Designing a minibinder against a bacterial PH domain-containing protein

The target was a bacterial PH domain-containing protein with this sequence: MKCYGIMPERKLWVKIGIIIFGIYTIYNSAVNNNFFYLPFGIIMILVTFSERKHIISQEGVDIIYTICGFQFHNIWNWSEINTIHIDSISSKPNVELHIGKDITARRFILSKNDVDKALTITSKMNSKIYIAELKKRV

The starting binder had this sequence: LSEIQFLAIITFLSFLIYYLIGPDEYRIGEPPESSREELEEAVDAILFLNLFLFQVLIEIDNAEKKKKQ

All structures and binding effects described here were predicted computationally, and none was measured.

The first variant combined the binder mutations Arg36→Tyr, Glu40→Gln and Lys65→Arg, all in the second helix. Arg36 had rested on target Pro8, near the like charge of target Arg52. Glu40 had grazed target Glu9, Arg10 and Lys11, and Lys65 had touched target Asn34. Predicted binding was essentially unchanged, so the starting design remained the running best. Tyr36 hydrogen-bonded to target Arg52, Arg65 to target Asn33 and Asn34, and binder Glu41 formed a salt bridge with target Lys11. Exposed polar contacts compete with water, which may explain why they added little.

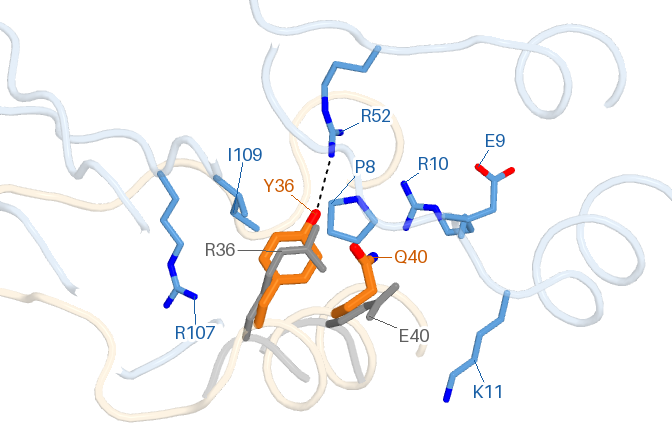
Arg36→Tyr and Glu40→Gln, with old side chains gray, new ones orange, and target residues including Pro8, Arg10 and Arg52 blue. Dashes in these pictures mark polar contacts in a single prediction; only those that persist from model to model count as bonds in the text.

Asp44→Phe, Asp61→Ser and Asn62→Ser changed the same helix. Asp44 had formed a salt bridge with target Arg10, Asp61 had hydrogen-bonded to target Asn34 and Tyr37, and Asn62 to the same Asn34. Predicted binding was greatly reduced. The binder could not be placed reliably, so the loss of these polar anchors was only a plausible cause.

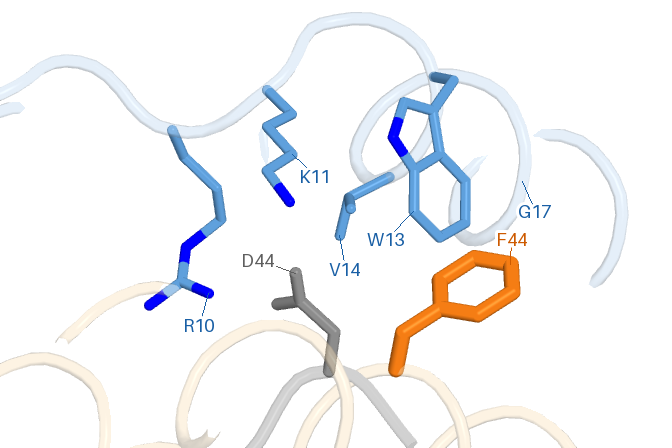
Asp44→Phe laid onto the earlier design's pose, near target Arg10, Lys11 and Val14.

Gln55→Ile altered a second-helix residue that lay against target Phe21 and Tyr24 and hydrogen-bonded to target Thr25. Predicted binding stayed about the same. Isoleucine kept the aromatic neighbors but gave up the hydrogen bond, suggesting an even trade between polar bonding and hydrophobic burial.

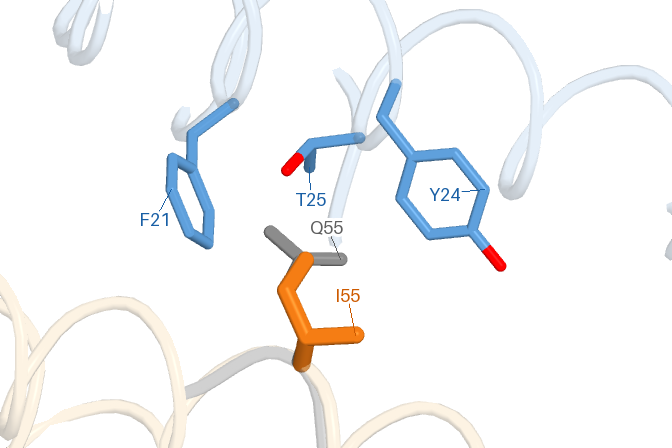
Gln55→Ile beside target Phe21, Tyr24 and Thr25.

Arg36→Tyr was then made alone, replacing the arginine beside target Pro8 and Arg52. It had no appreciable effect on predicted binding. The ring lay on target Pro8 and Arg107, while binder Leu20 lost its backbone hydrogen bonds to target Arg52 and Tyr65. Either the charge repulsion had cost little, or those losses offset its removal.

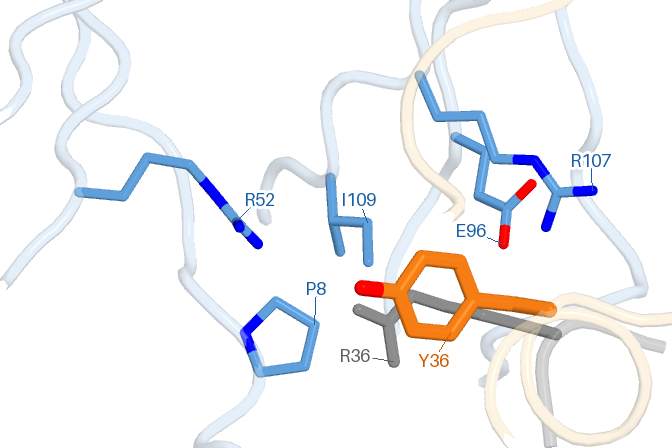
Arg36→Tyr among target Pro8, Arg52 and Arg107.

The next variant carried Ser34→Tyr, Glu40→Gln and Glu59→Asn. Ser34, in the loop before the second helix, had only brushed target Arg107, and Glu40 had sat loosely by target Arg10. Glu59 had hydrogen-bonded to target Tyr24 and Asn28. The combination was predicted to improve binding and became the running best. Asn59 kept the bond to target Asn28, while Tyr34 and Gln40 stayed peripheral. Binder Asp24 reached target His54, and binder Glu41 paired with target Lys11. That pairing and Gln40 had also appeared in the first variant without benefit, so the contacts offered no clear explanation.

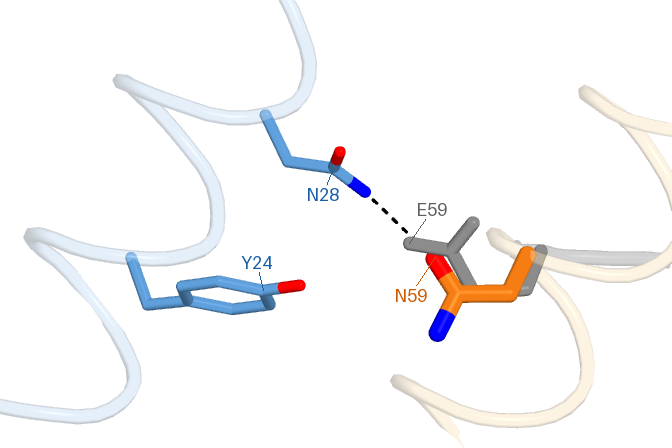
Glu59→Asn with target Tyr24 and Asn28.

Leu20→Phe, Asp44→Leu and Asp61→Leu were tried on this new background. Leu20, in the first helix, had nestled against target Val47 and Tyr65. Asp44 had paired with target Arg10, and Asp61 with target Asn34 and Tyr37. Predicted binding fell sharply, and no trustworthy model of the complex emerged. Leucine cannot reproduce the polar bonds of either aspartate, a likely liability, although the larger ring at position 20 may also have contributed.

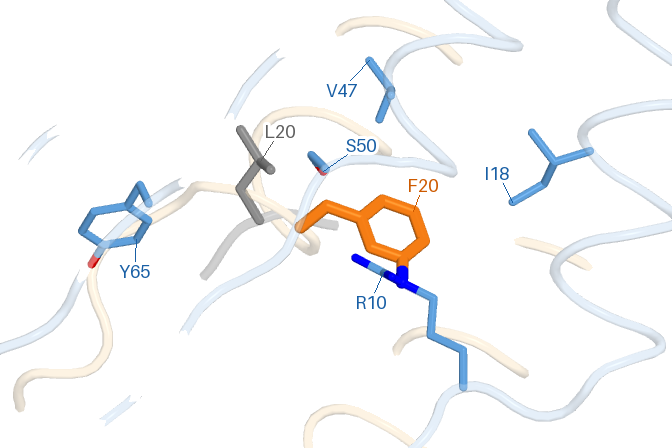
Leu20→Phe near target Val47, Ser50 and Tyr65.

Another variant combined Leu20→Tyr, Asp44→Ser and Leu47→Ser. Leu20 had touched target Val47 and Tyr65, Asp44 had engaged target Arg10 and Val14, and binder Leu47 had scarcely reached that arginine. Predicted binding was reduced. Tyr20 hydrogen-bonded to target Ser50 but no longer met target Tyr65. Ser44 retained only target Val14, Ser47 made no lasting contact, and binder Phe15 and Leu16 lost some packing. The new hydrogen bond apparently could not make up for the missing salt bridge and looser hydrophobic fit.

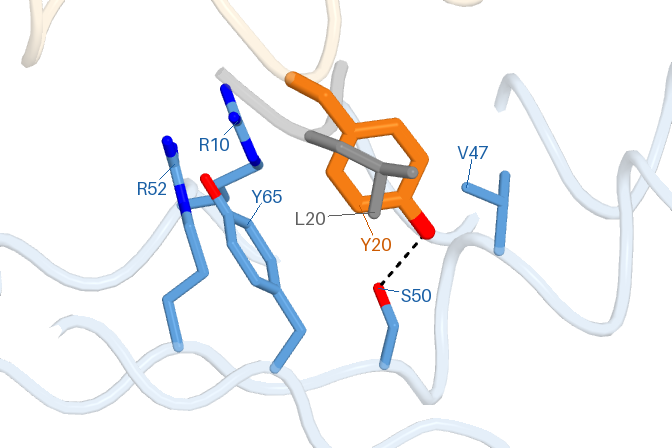
Leu20→Tyr with target Val47, Ser50, Arg52 and Tyr65.

Tyr19→Leu, Leu20→Val and Glu25→Leu involved the first helix and the short strand after it. Tyr19 had spanned target Arg10, Ile18, Val47 and Thr48, Leu20 had met target Val47 and Tyr65, and Glu25 had formed a salt bridge with target Arg106. The mutations were predicted to impair binding. Leu19 packed only against target Val47 and Val20 only against target Tyr65, while Leu25 touched target Trp76 and Arg106 without a charge pair. Both the smaller helix side chains and the lost charge were plausible causes.

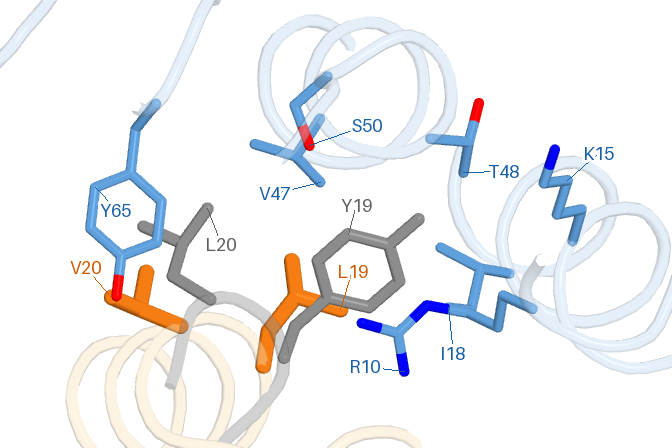
Tyr19→Leu and Leu20→Val facing target Arg10, Ile18, Val47, Thr48 and Tyr65.

Arg27→Ile, Pro32→Glu and Gln55→Ile came next. Arg27, on the strand, had lightly touched target Ile103 and Thr104, and Pro32, in the loop, had grazed target Leu134. Gln55 had contacted target Phe21, Tyr24 and Thr25. Predicted binding was improved, and all three mutations were carried forward. Glu32 settled against target His98 and Leu134, Ile27 stayed marginal, and Ile55 kept the aromatic contacts. The backbone of binder Pro31 bonded to target Arg107, and binder Leu16 and Leu47 gained packing. Since Gln55→Ile alone had been neutral earlier, a better-seated loop was a reasonable but unproven explanation.

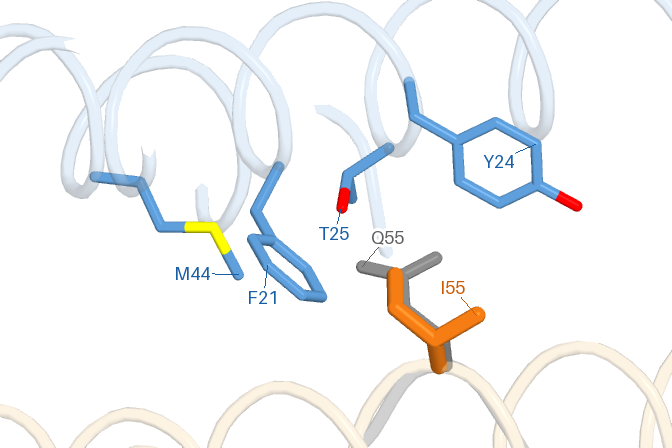
Gln55→Ile with target Phe21, Tyr24, Thr25 and Met44.

Ile9→Leu, Tyr19→Ile and Leu51→Ser affected both helices. Ile9 had lain on target Phe36 and Phe40, Tyr19 had stretched from target Arg10 to Thr48, and Leu51 had sat among target Ile18, Phe21 and Met44. This variant was predicted to impair binding. Leu9 kept only target Phe40, Ile19 only target Val47 and Thr48, and Ser51 only target Phe21. Binder Leu16 and Leu20 also lost packing. Thinner coverage of the target's hydrophobic helices probably accounted for the decline.

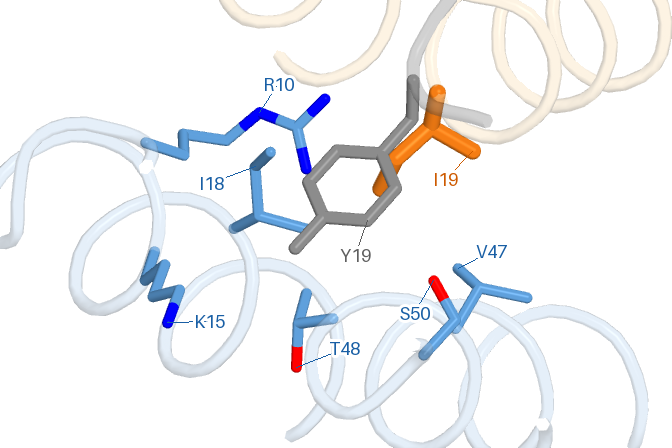
Tyr19→Ile near target Arg10, Ile18, Val47 and Thr48.

Ile9→Leu was also combined with Asp44→Gly and Ile58→Lys. Ile9 had touched target Phe36 and Phe40, Asp44 had paired with target Arg10, and Ile58 had leaned on target Asn28 and Tyr37. A large reduction in predicted binding followed, with the binder's position too uncertain to read contacts from. Glycine removes the charge and tends to destabilize helices, while lysine brings a charge to a packing position, so either could have been harmful.

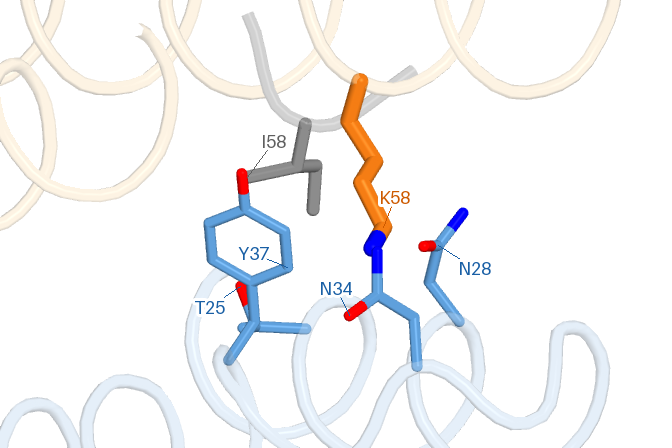
Ile58→Lys laid onto the earlier design's pose, near target Thr25, Asn28, Asn34 and Tyr37.

Arg36→Tyr was tested alone on the current running best, where the arginine touched target Pro8 and Arg107 and remained near target Arg52. Predicted binding was about the same. Tyrosine added packing with target Ile109 and a hydrogen bond to target Arg52. The site seemed to accept either side chain, and extra contacts did not guarantee a gain.

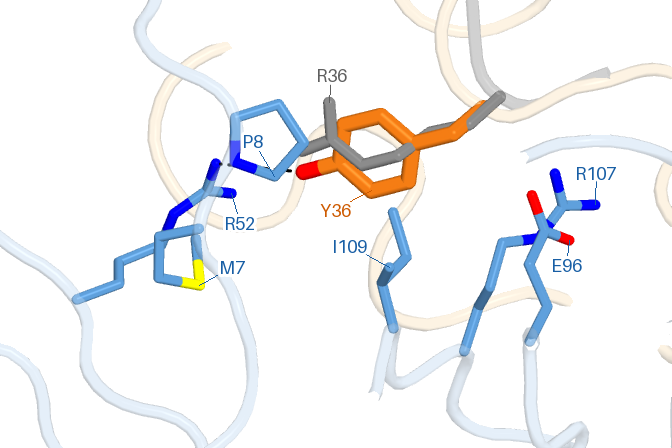
Arg36→Tyr surrounded by target Pro8, Arg52, Arg107 and Ile109.

Glu33→His replaced a loop residue that had formed a salt bridge with target Arg137. This single mutation was predicted to improve binding and joined the running best. His33 lay against target Arg137, and binder Glu30 took over the salt bridge. The arginine thus had both a ring to rest on and a countercharge, which may have suited it better than a loop crowded with glutamates.

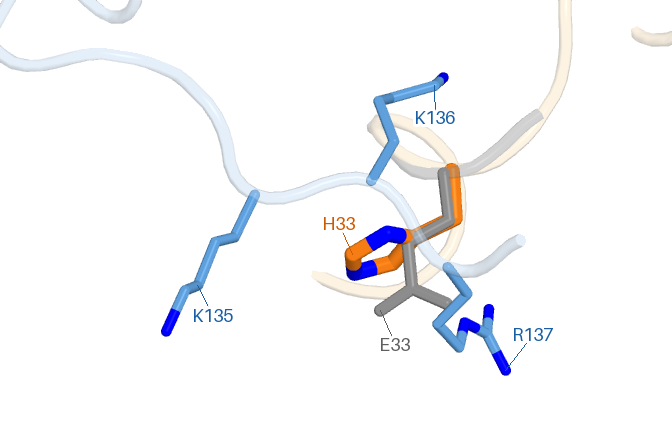
Glu33→His beside target Lys135, Lys136 and Arg137.

Ile21→Gly, Pro31→Phe and Lys65→Arg followed. Ile21, ending the first helix, had bonded through its backbone to target Arg52, as Pro31 had to target Arg107. Lys65 had only skimmed target Asn34. Predicted binding was reduced. Gly21 kept its bond and Arg65 gained one to the backbone of target Asn32, but Phe31 lost its bond, and binder Leu16 parted from target Ile43. Adding glycine and removing proline may both have made the binder too flexible.

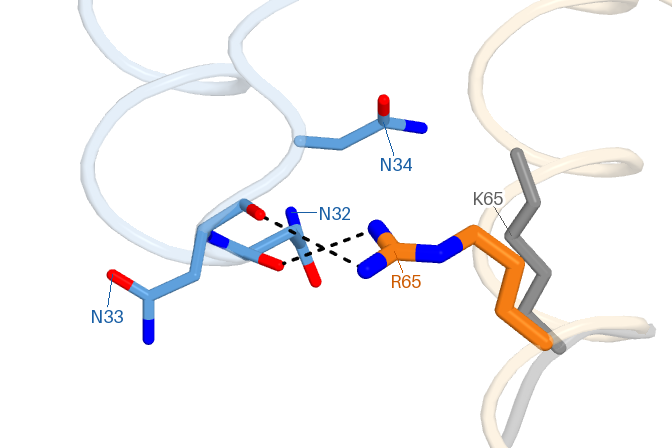
Lys65→Arg next to target Asn32, Asn33 and Asn34.

A related variant joined Pro31→Phe and Lys65→Arg with Arg36→Tyr. Pro31 had bonded to target Arg107, Lys65 had been near target Asn34, and Arg36 had rested on target Pro8 and Arg107. Together they were predicted to impair binding. Yet Phe31 kept the backbone bond, Tyr36 bonded to target Arg52, and Arg65 lay against target Asn34, so the contacts did not explain the result. The other two mutations had appeared in neutral variants, which cast suspicion on the loss of proline's rigidity, though Pro31→Phe was never tested alone.

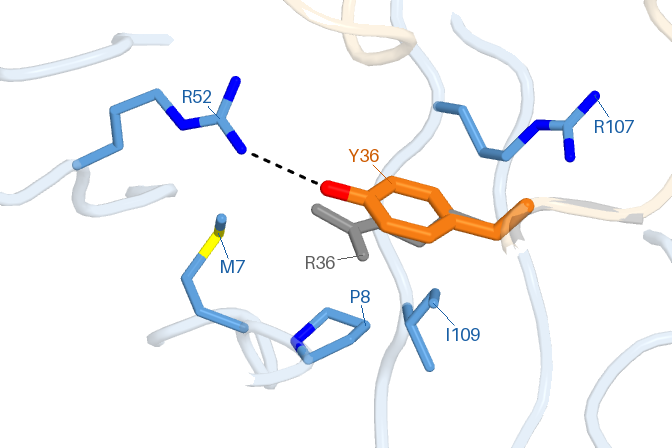
Arg36→Tyr with target Met7, Pro8, Arg52, Arg107 and Ile109.

Phe12→Met, Tyr19→Phe and Leu20→Val all lay in the first helix. Phe12 had covered target Phe40, Ile43 and Met44. Tyr19 had touched target Arg10, Ile18, Val47 and Thr48, and Leu20 the same valine. Predicted binding was effectively unchanged, and the running best was retained. Met12 kept the same partners, Phe19 kept all but target Thr48, and Val20 shifted to target Tyr65. Preserved hydrophobic coverage probably explained the tolerance, with the ring at position 19 reaching farther than leucine or isoleucine had.

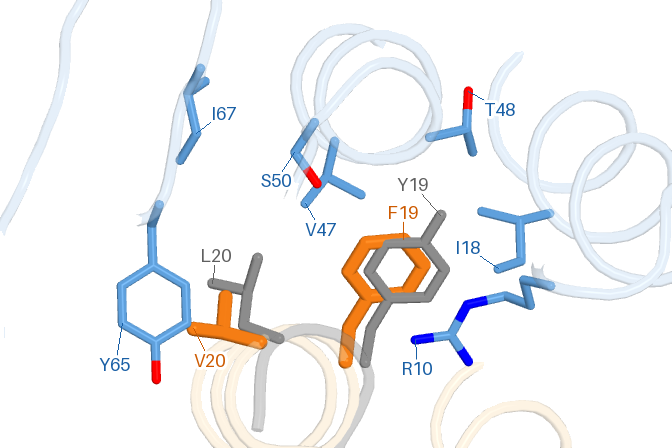
Tyr19→Phe and Leu20→Val near target Arg10, Ile18, Val47 and Tyr65.

Ile27→Ser, Glu30→Tyr and His33→Ala changed the strand and loop. Ile27 had made only glancing contact with target Ile103 and Thr104, whereas Glu30 and His33 had both engaged target Arg137. The variant was predicted to impair binding. Ser27 stayed marginal, and neither Tyr30 nor Ala33 held a stable contact, making the release of target Arg137 the likeliest reason.

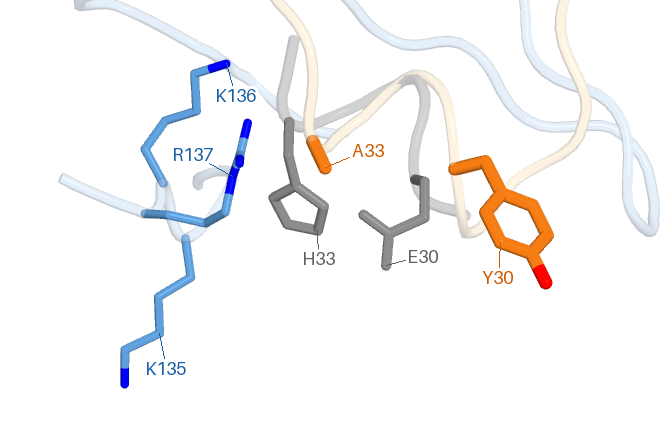
His33→Ala and Glu30→Tyr beside target Lys135, Lys136 and Arg137.

The best design overall carried Arg27→Ile, Pro32→Glu, Glu33→His, Ser34→Tyr, Glu40→Gln, Gln55→Ile and Glu59→Asn. Its predicted binding was greatly improved over the start, and its interface was modelled with confidence.

Its sequence was: LSEIQFLAIITFLSFLIYYLIGPDEYIIGEPEHYSREELQEAVDAILFLNLFLFIVLINIDNAEKKKKQ

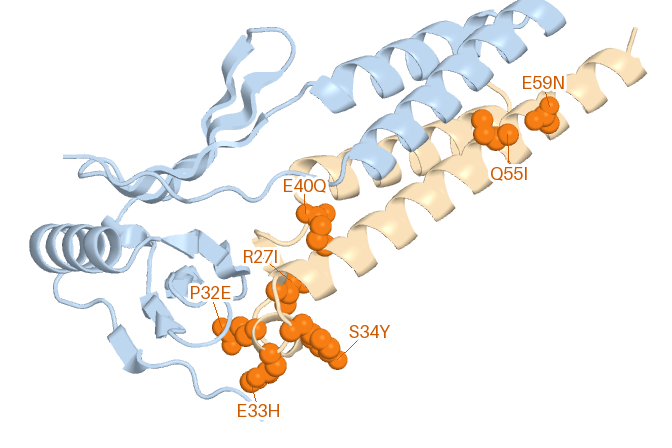
The whole final complex, with the target pale blue, the binder pale orange, and side chains that differ from the start as orange spheres.

Against this target, the predictions favored a broad hydrophobic face with polar anchors at its edges. Binder Ile9, Phe12, Phe15, Leu16, Phe48, Leu51 and Phe54 covered the target's helices around Ile18, Phe21, Phe40, Met44 and Val47, with binder Ile55 and Ile58 extending that face. Position 19 appeared to need an aromatic ring, either tyrosine or phenylalanine. At the edges, the favored designs kept binder Asp44 opposite target Arg10, binder Glu25 opposite target Arg106, and hydrogen-bonding side chains at binder positions 61 and 62 beside target Asn34. Every variant that replaced Asp44 reduced predicted binding, though always in company with other mutations.

Between the helices, binder Asp24, Tyr26 and Ile28 paired backbone to backbone with target Arg107, Ala105 and Ile103. In the following loop the predictions favored proline at 31, and glutamate at 30 with histidine at 33 to hold target Arg137. That histidine was the only gain traced to a single mutation. They argued against shrinking side chains on the hydrophobic face, stripping the acidic anchors or placing glycine in the helices, and showed no benefit from extra hydrogen bonds at binder positions 36 and 65.